# Shaping a minibinder against arsenate reductase

The binder covers a patch of arsenate reductase from Pseudomonadota where a helix and its neighboring loops present a cysteine, a serine and a cluster of positively charged side chains. Every structure and binding outcome described here comes from prediction, not from measurement.

Target sequence: MSKIKATIFHNPRCSKSRKTLELLQQQDLDITTIDYLNSPPDSETLADVLERLNCSPRDIIRNNESEYTQAGLDDPSVSDRSLIEAIISYPHLLQRPIVLIGEGAAIGRPPEAVLDLLS

Starting binder, 70 residues: QRFAFIIRLLQEPEGRRIFDRLLRKYISNIEALIYHFESEVEKEFGRLTDDQEDDIDDFLFLYGAYLAAQ

This is the structural model for those sequences.
Amino acid sequence: MSKIKATIFHNPRCSKSRKTLELLQQQDLDITTIDYLNSPPDSETLADVLERLNCSPRDIIRNNESEYTQAGLDDPSVSDRSLIEAIISYPHLLQRPIVLIGEGAAIGRPPEAVLDLLS
Amino acid sequence: QRFAFIIRLLQEPEGRRIFDRLLRKYISNIEALIYHFESEVEKEFGRLTDDQEDDIDDFLFLYGAYLAAQ
């Protein structure tokens, strides 16, 4: 009686985030949707996400936002900790959507990539 | 800077024609408007980058919210 649980860090204003959610809804999953712009992840959550993605904070930070340049985040000497703190302070810097299933994660770009978590 | 791509797109005659037609069809369904606009823009002008899609998404969602508030 246990559906597979999926968590999606979702932005309803983003076409890829909405398509990704739609694909998940076509699966037999127990989906938790996190509106991360209104409920930003904490540092422990981001660290877990990065570990599951097997990537650095620079791989999940949106670098064309004004906050990215204004905070000097384009300087390659900026630490991973500082990048994580910037995402927490400015959640729109977070790349989206991010999907967690089991012990894995995927960025829904393209949206279909998240379905690999089910195989 | 913000919205530069969508503003330039709507200054192109074909971009504006696509937008006006789809707006009339999907005025009450902003998500469908965004989806179909991006699809037809890609057919006419070529593949959109992720940043260009985000620019369109943000602009049209704000535009739809403005219309609903009127």

The target's helix contributes S15, K16, R18 and E22, and its loops contribute P12, R13, C14, R62, N64, R96 and R109. The starting binder meets this surface mainly with helix 4. Its D50 and E53 form salt bridges with target K16, and its D54 pairs with target R96 and R109. Binder D57 rests against target C14 and S15, hydrogen bonding to the serine's backbone and side chain, while binder F61 lies against target R13. From helix 3, binder E38 hydrogen bonds to target S15.

Each design applies mutations to the baseline, meaning the best binder so far.

## The acidic face of helices 3 and 4

Design 1 combines E38N and D50Q, replacing the acids that hydrogen bond to target S15 and pair with target K16. Its predicted affinity comes out about even with the baseline, which stays. The binder shifts position: N38 touches target S15, while Q50 hydrogen bonds to target Q95 and leans on target R109. Binder E53 takes over from D54 in pairing with that arginine, and binder Y35 and D54 reach target K19 and N64, respectively. These new contacts may offset the lost ones.

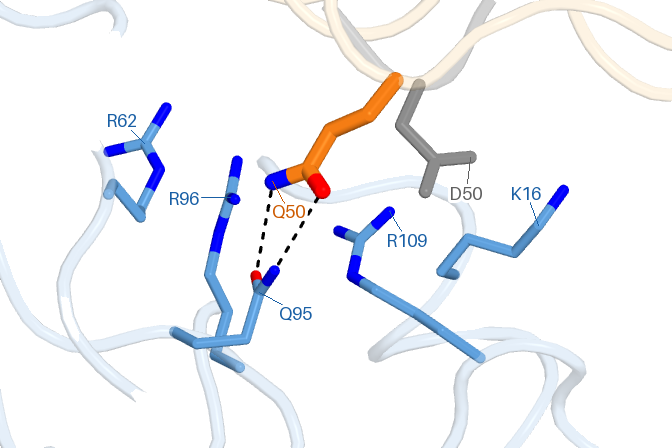
D50Q near target K16, Q95 and R109, with the old side chain gray, the new one orange and target residues blue. Dashes in these pictures mark polar contacts in a single prediction; the discussion ignores those that don't recur across predictions.

Design 2 makes E31Q in helix 3, where the glutamate grazes target P12. The affinity prediction shows no real departure from the baseline, and the mutation is not kept. Q31 rests against target R18, suggesting that a neutral side chain of similar length serves about as well here.

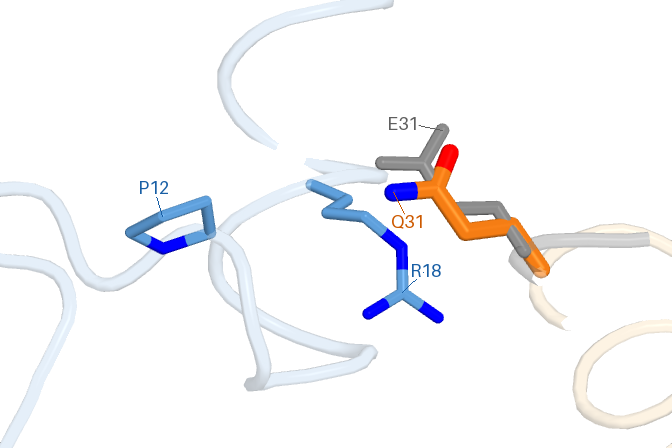
E31Q beside target P12 and R18.

Design 3 pairs E38D, which shortens the partner of target S15, with D54K, which reverses the charge facing target R96 and R109. Here, predicted binding gets worse. No reliable bound arrangement emerges. Repulsion between the lysine and those arginines is a plausible cause, though the two mutations are not separated.

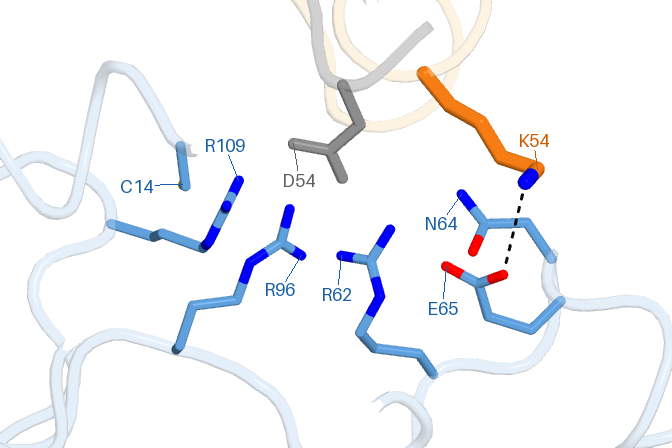
D54K among target R62, N64, R96 and R109.

Design 4 introduces E53P and F61L, at residues that pair with target K16 and lie against target R13. Together they leave the modelled hold on the target looser than the baseline's. The binder cannot be placed with confidence. Proline removes a charge and tends to disrupt helices, while leucine offers arginine no flat ring, so either could contribute.

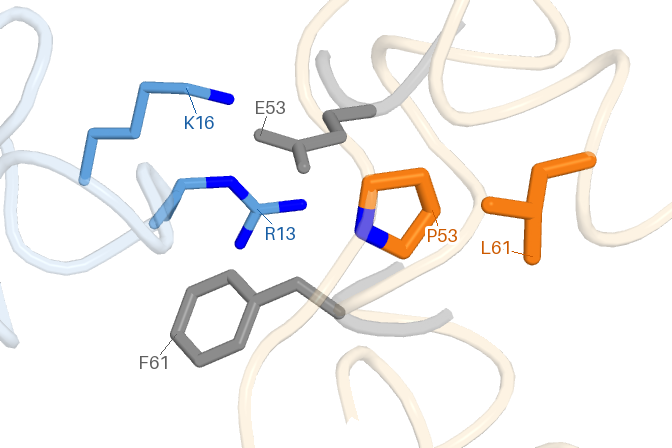
E53P and F61L with target R13 and K16.

Design 5 makes only D50S, at an aspartate that touches target K16 and forms a salt bridge with it. With this applied, binding is expected to be reduced. The complex becomes uncertain, probably because a short, neutral serine cannot replace the charge pairing.

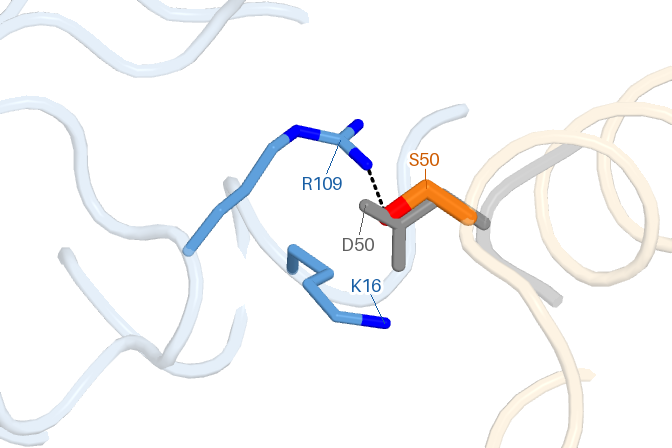
D50S near target K16 and R109.

Design 6 joins E31L, at the glancing contact with target P12, to E53R, at a salt bridge with target K16. Relative to the baseline, the pair is predicted to disfavor complex formation. The binder finds no convincing placement. An arginine facing a lysine is the likelier problem, but the leucine may share the blame.

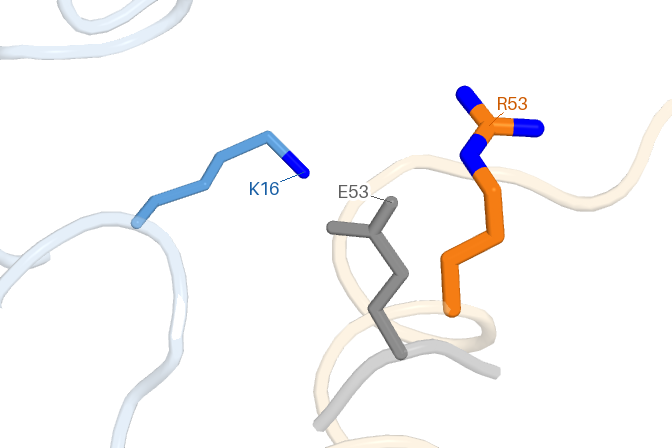
E53R beside target K16.

## Helix 4 along the target's loops

Design 7 carries D51N and L62M, at helix 4 positions with no consistent target contact. Its predicted affinity comes out ahead, and it replaces the starting binder as the baseline. N51 brushes target N64, while M62 makes no lasting contact. So small a difference at the interface does not clearly explain the gain.

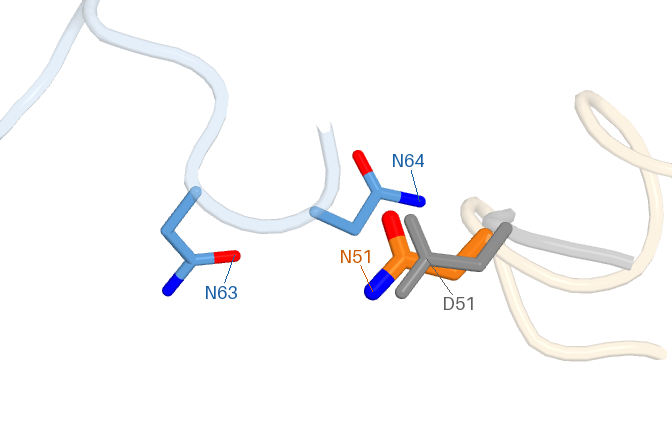
D51N near target N63 and N64.

Design 8 makes D50K, at an aspartate that pairs with target R109 in this baseline. The computed affinity shows a steep decline. No dependable complex is modelled, consistent with a positive side chain being repelled between target K16 and R109.

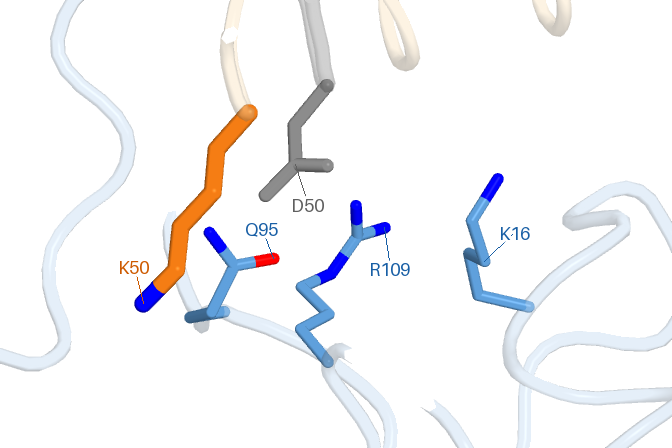
D50K with target K16, Q95 and R109.

Design 9 combines Y35K, at a helix 3 residue without a regular target partner, and F61Y, at the ring against target R13. For this pair, predicted binding gets better, and both mutations join the baseline. Y61 keeps the arginine contact, and K35 has no settled partner. Tyrosine preserves a flat face and adds a polar hydroxyl, which may suit arginine, but the contacts do not reveal which mutation helps.

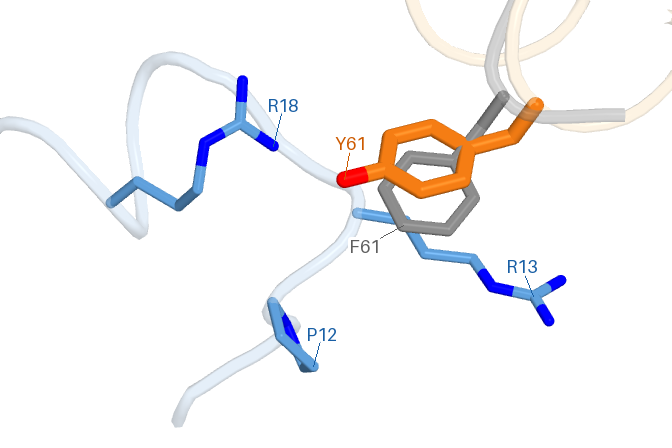
F61Y with target P12, R13 and R18.

Design 10 brings Q1S at the binder's N-terminus, L33F in helix 3, and D55N and Y66W in helix 4. None of the old residues steadily touches the target. The set leaves the predicted hold tighter, and all four are carried forward. Only N55 reaches the target, skimming its N64, while binder D50 loses its close packing with target K16. The contacts leave this gain unexplained.

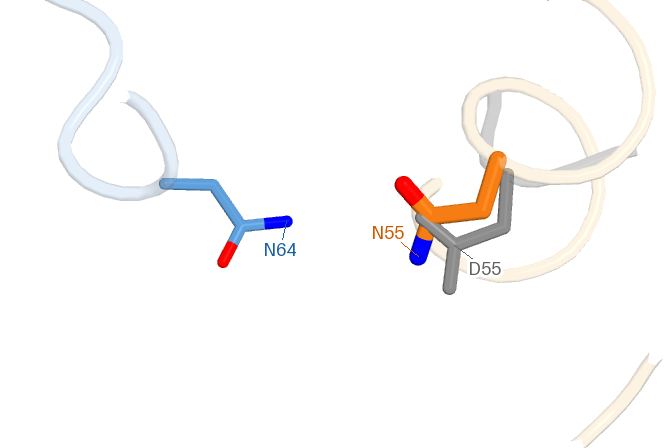
D55N beside target N64.

## Around the target's S15, K16 and R18

Design 11 combines E38T, at the hydrogen bond to target S15, with D50Q, at an acid now bridging target K16 and R109. With both applied, binding is expected to be greatly reduced. The binder's position becomes unclear. Losing the salt bridges is a likely cause, although design 1 tolerates Q50, perhaps because that binder shifts and finds other contacts.

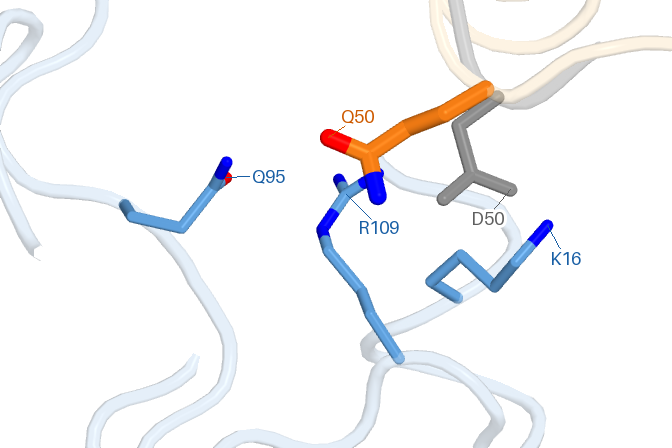
D50Q, laid onto the baseline's pose, with target K16, Q95 and R109.

Design 12 makes E31Q, E53M, D54E and D57E. In the baseline, E31 leans on target R18, and E53 touches target S15 and pairs with target K16 and K19. D54 bridges target R96 and R109, and D57 holds target C14 and S15. The set is predicted to strongly disfavor complex formation. No credible bound arrangement remains. Methionine removes a charge and the longer acids may overshoot their partners, but the individual effects are unknown.

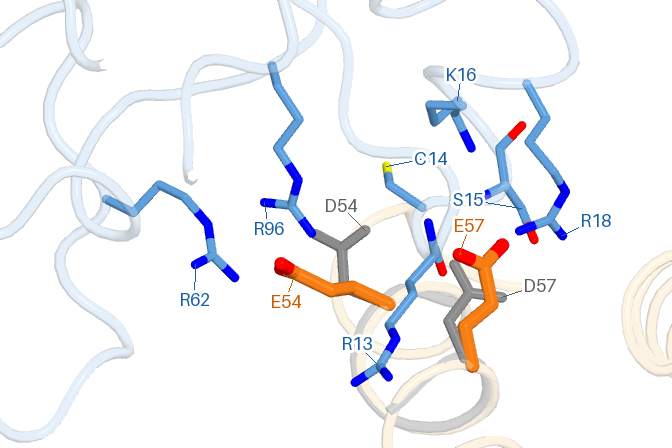
D54E and D57E, laid onto the baseline's pose, with target C14, S15, R62 and R96.

Design 13 makes E31D alone, shortening the side chain that lies against target R18. Its predicted affinity comes out behind the baseline. D31 only grazes the arginine. Since the charge is unchanged, and neutral glutamine is tolerated in design 2, reach seems to matter more than charge here.

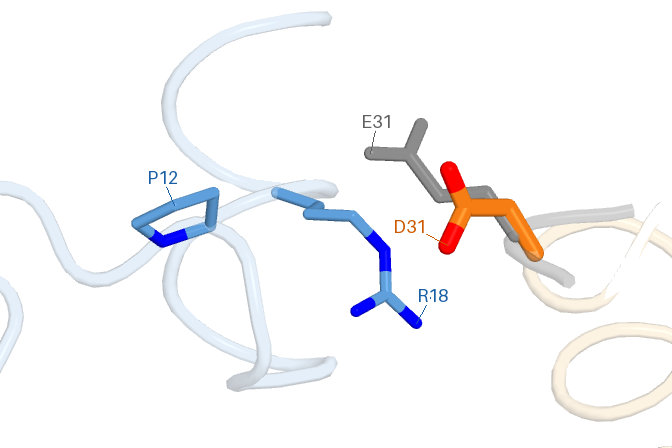
E31D near target P12 and R18.

Design 14 pairs D50Q, at the bridges to target K16 and R109, with Y61R, at the ring on target R13. The affinity prediction is a sharp drop from the baseline. The complex is poorly defined, plausibly because removing an acid and adding an arginine both work against a positive surface.

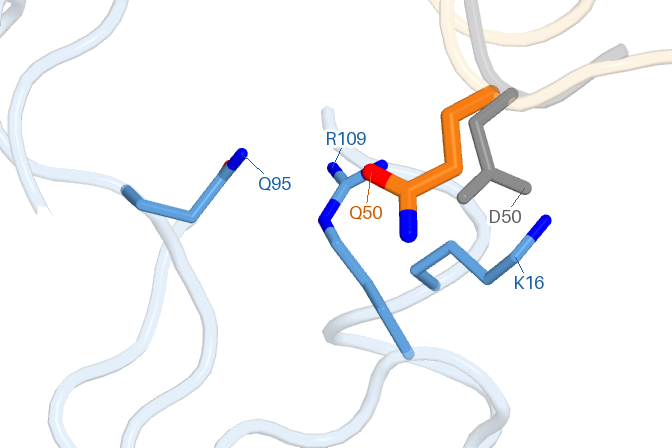
D50Q, overlaid on the baseline's pose, near target K16, Q95 and R109.

Design 15 makes E38L, exchanging the glutamate that hydrogen bonds to target S15 for a hydrophobic residue. In this case, predicted binding gets better, and L38 enters the baseline. The leucine makes only faint contact with the serine, so new packing hardly explains the result. The hydrogen bond appears dispensable, and leucine may steady helix 3 or relieve crowding among the binder's negative charges.

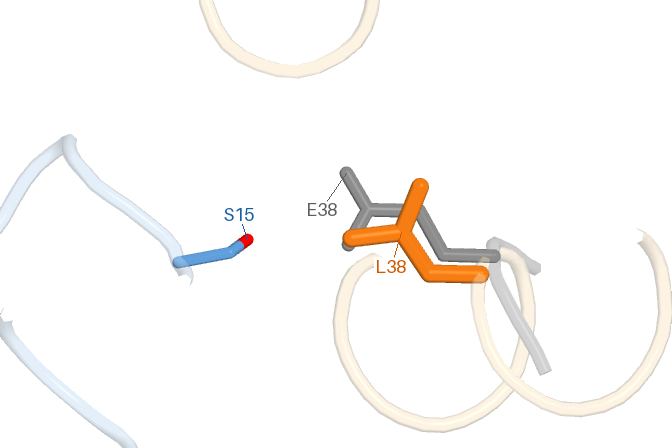
E38L beside target S15.

## The flanks of the acidic face

Design 16 combines I34K, K35F, L38M and N51Q. In the baseline, I34 brushes target S15 and R18, K35 now pairs with target E22, and L38 and N51 lightly touch target S15 and N64, respectively. These mutations leave the modelled hold far looser. The binder has no trustworthy placement. A lysine near target R18 and the loss of the bridge to target E22 are both possible causes.

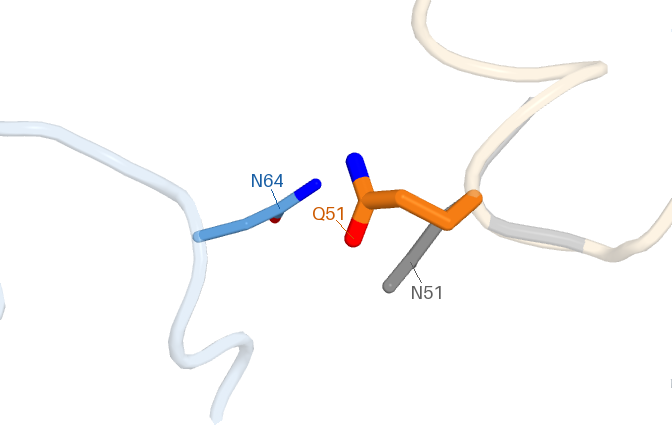
N51Q, laid onto the baseline's pose, beside target N64.

Design 17 makes D58E, lengthening a helix 4 acid that has no stable target contact. With this applied, binding is expected to be much reduced. E58 also lacks a partner. Elsewhere, binder D57 gains a bridge to target R18 and binder Y61 meets target P12, but binder E53 loses its packing with target S15 and binder D54 its bridge to target R96. The harm may therefore be indirect.

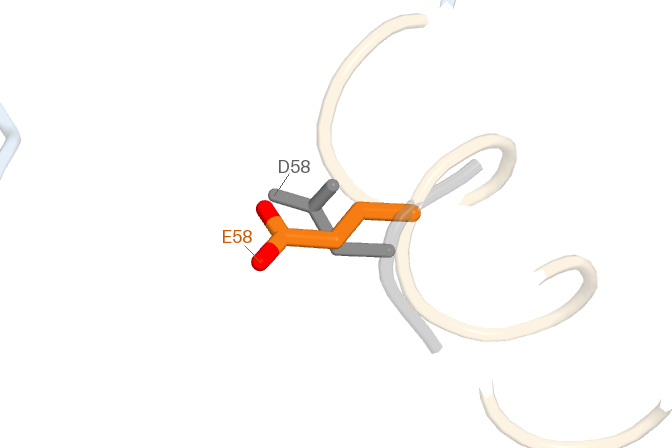
D58E, with no target residue close enough to be drawn.

Design 18 applies E31D to the baseline that now includes L38, where E31 still lies against target R18. The mutation is predicted to weigh heavily against complex formation. D31 forms a salt bridge with that arginine, and binder N51 hydrogen bonds to target N63. Binder R2 pairs with target E65 but approaches the like-charged target R62. Meanwhile, binder D50 and D54 lose their bridges to target K16 and R96, and binder E53 slips off target S15. The shorter acid may reach its partner at the expense of these central contacts.

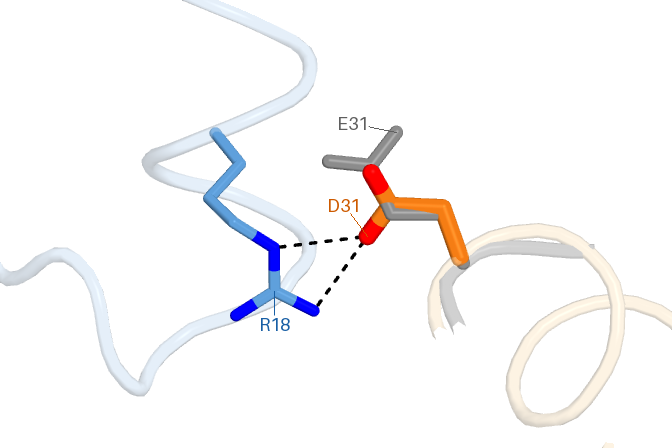
E31D with target R18, the old binder laid onto the new pose.

Design 19 combines I7M in helix 1 with D58E, both at positions lacking persistent target contact. Its predicted affinity comes out far behind the baseline. M7 finds no partner, while E58 rests on target R13. Binder R2, E31 and D54 gain bridges to target E65, R18 and K16, respectively, but the same central contacts disappear as in design 18. Given design 17, D58E is the likely cause.

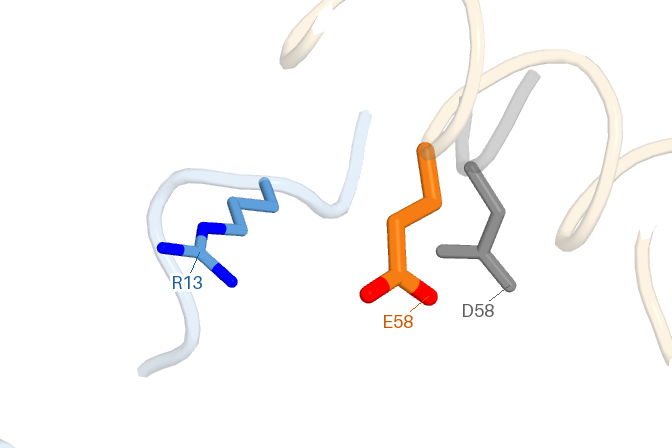
D58E beside target R13.

## The interface as a whole

The best binder is design 15, predicted to bind far better than the start. It carries Q1S, L33F, Y35K, E38L, D51N, D55N, F61Y, L62M and Y66W.

Final sequence: SRFAFIIRLLQEPEGRRIFDRLLRKYISNIEAFIKHFLSEVEKEFGRLTDNQEDNIDDFLYMYGAWLAAQ

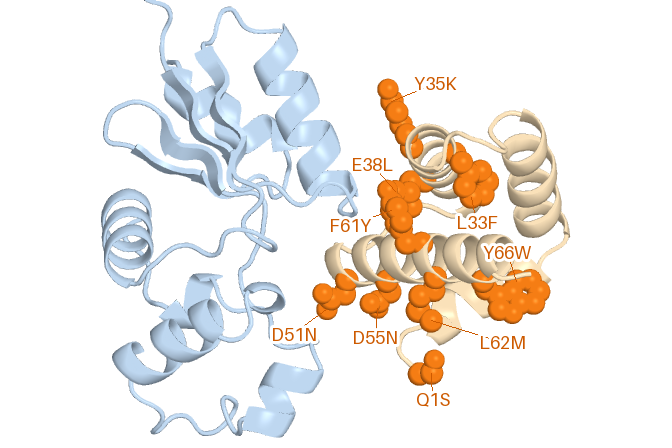
The final complex, with the target pale blue, the binder pale orange and side chains that differ from the start as orange spheres.

The predictions favor a precisely placed row of acids on binder helix 4, all present from the start. D50 pairs with target K16 and R109, E53 with target K16, and D54 with target R62, R96 and R109. D57 sits against target C14 and hydrogen bonds to target S15. Around this row, they favor an aromatic ring at binder position 61 against target R13, a side chain as long as glutamate or glutamine at 31 to reach target R18, and leucine over glutamate at 38. Binder K35 complements target E22, and asparagines at 51 and 55 appear to suit the edge near target N64, though these three arrive only alongside other mutations.

The predictions argue against positive charge within the acidic row, against neutralizing binder D50 in most settings, and against shortening binder E31 or lengthening binder D58. Designs with proline at 53 or longer acids at 54 and 57 also fare poorly, although those mutations are never isolated. Above all, the predictions favor preserving the central salt bridges over gaining new ones at the edge.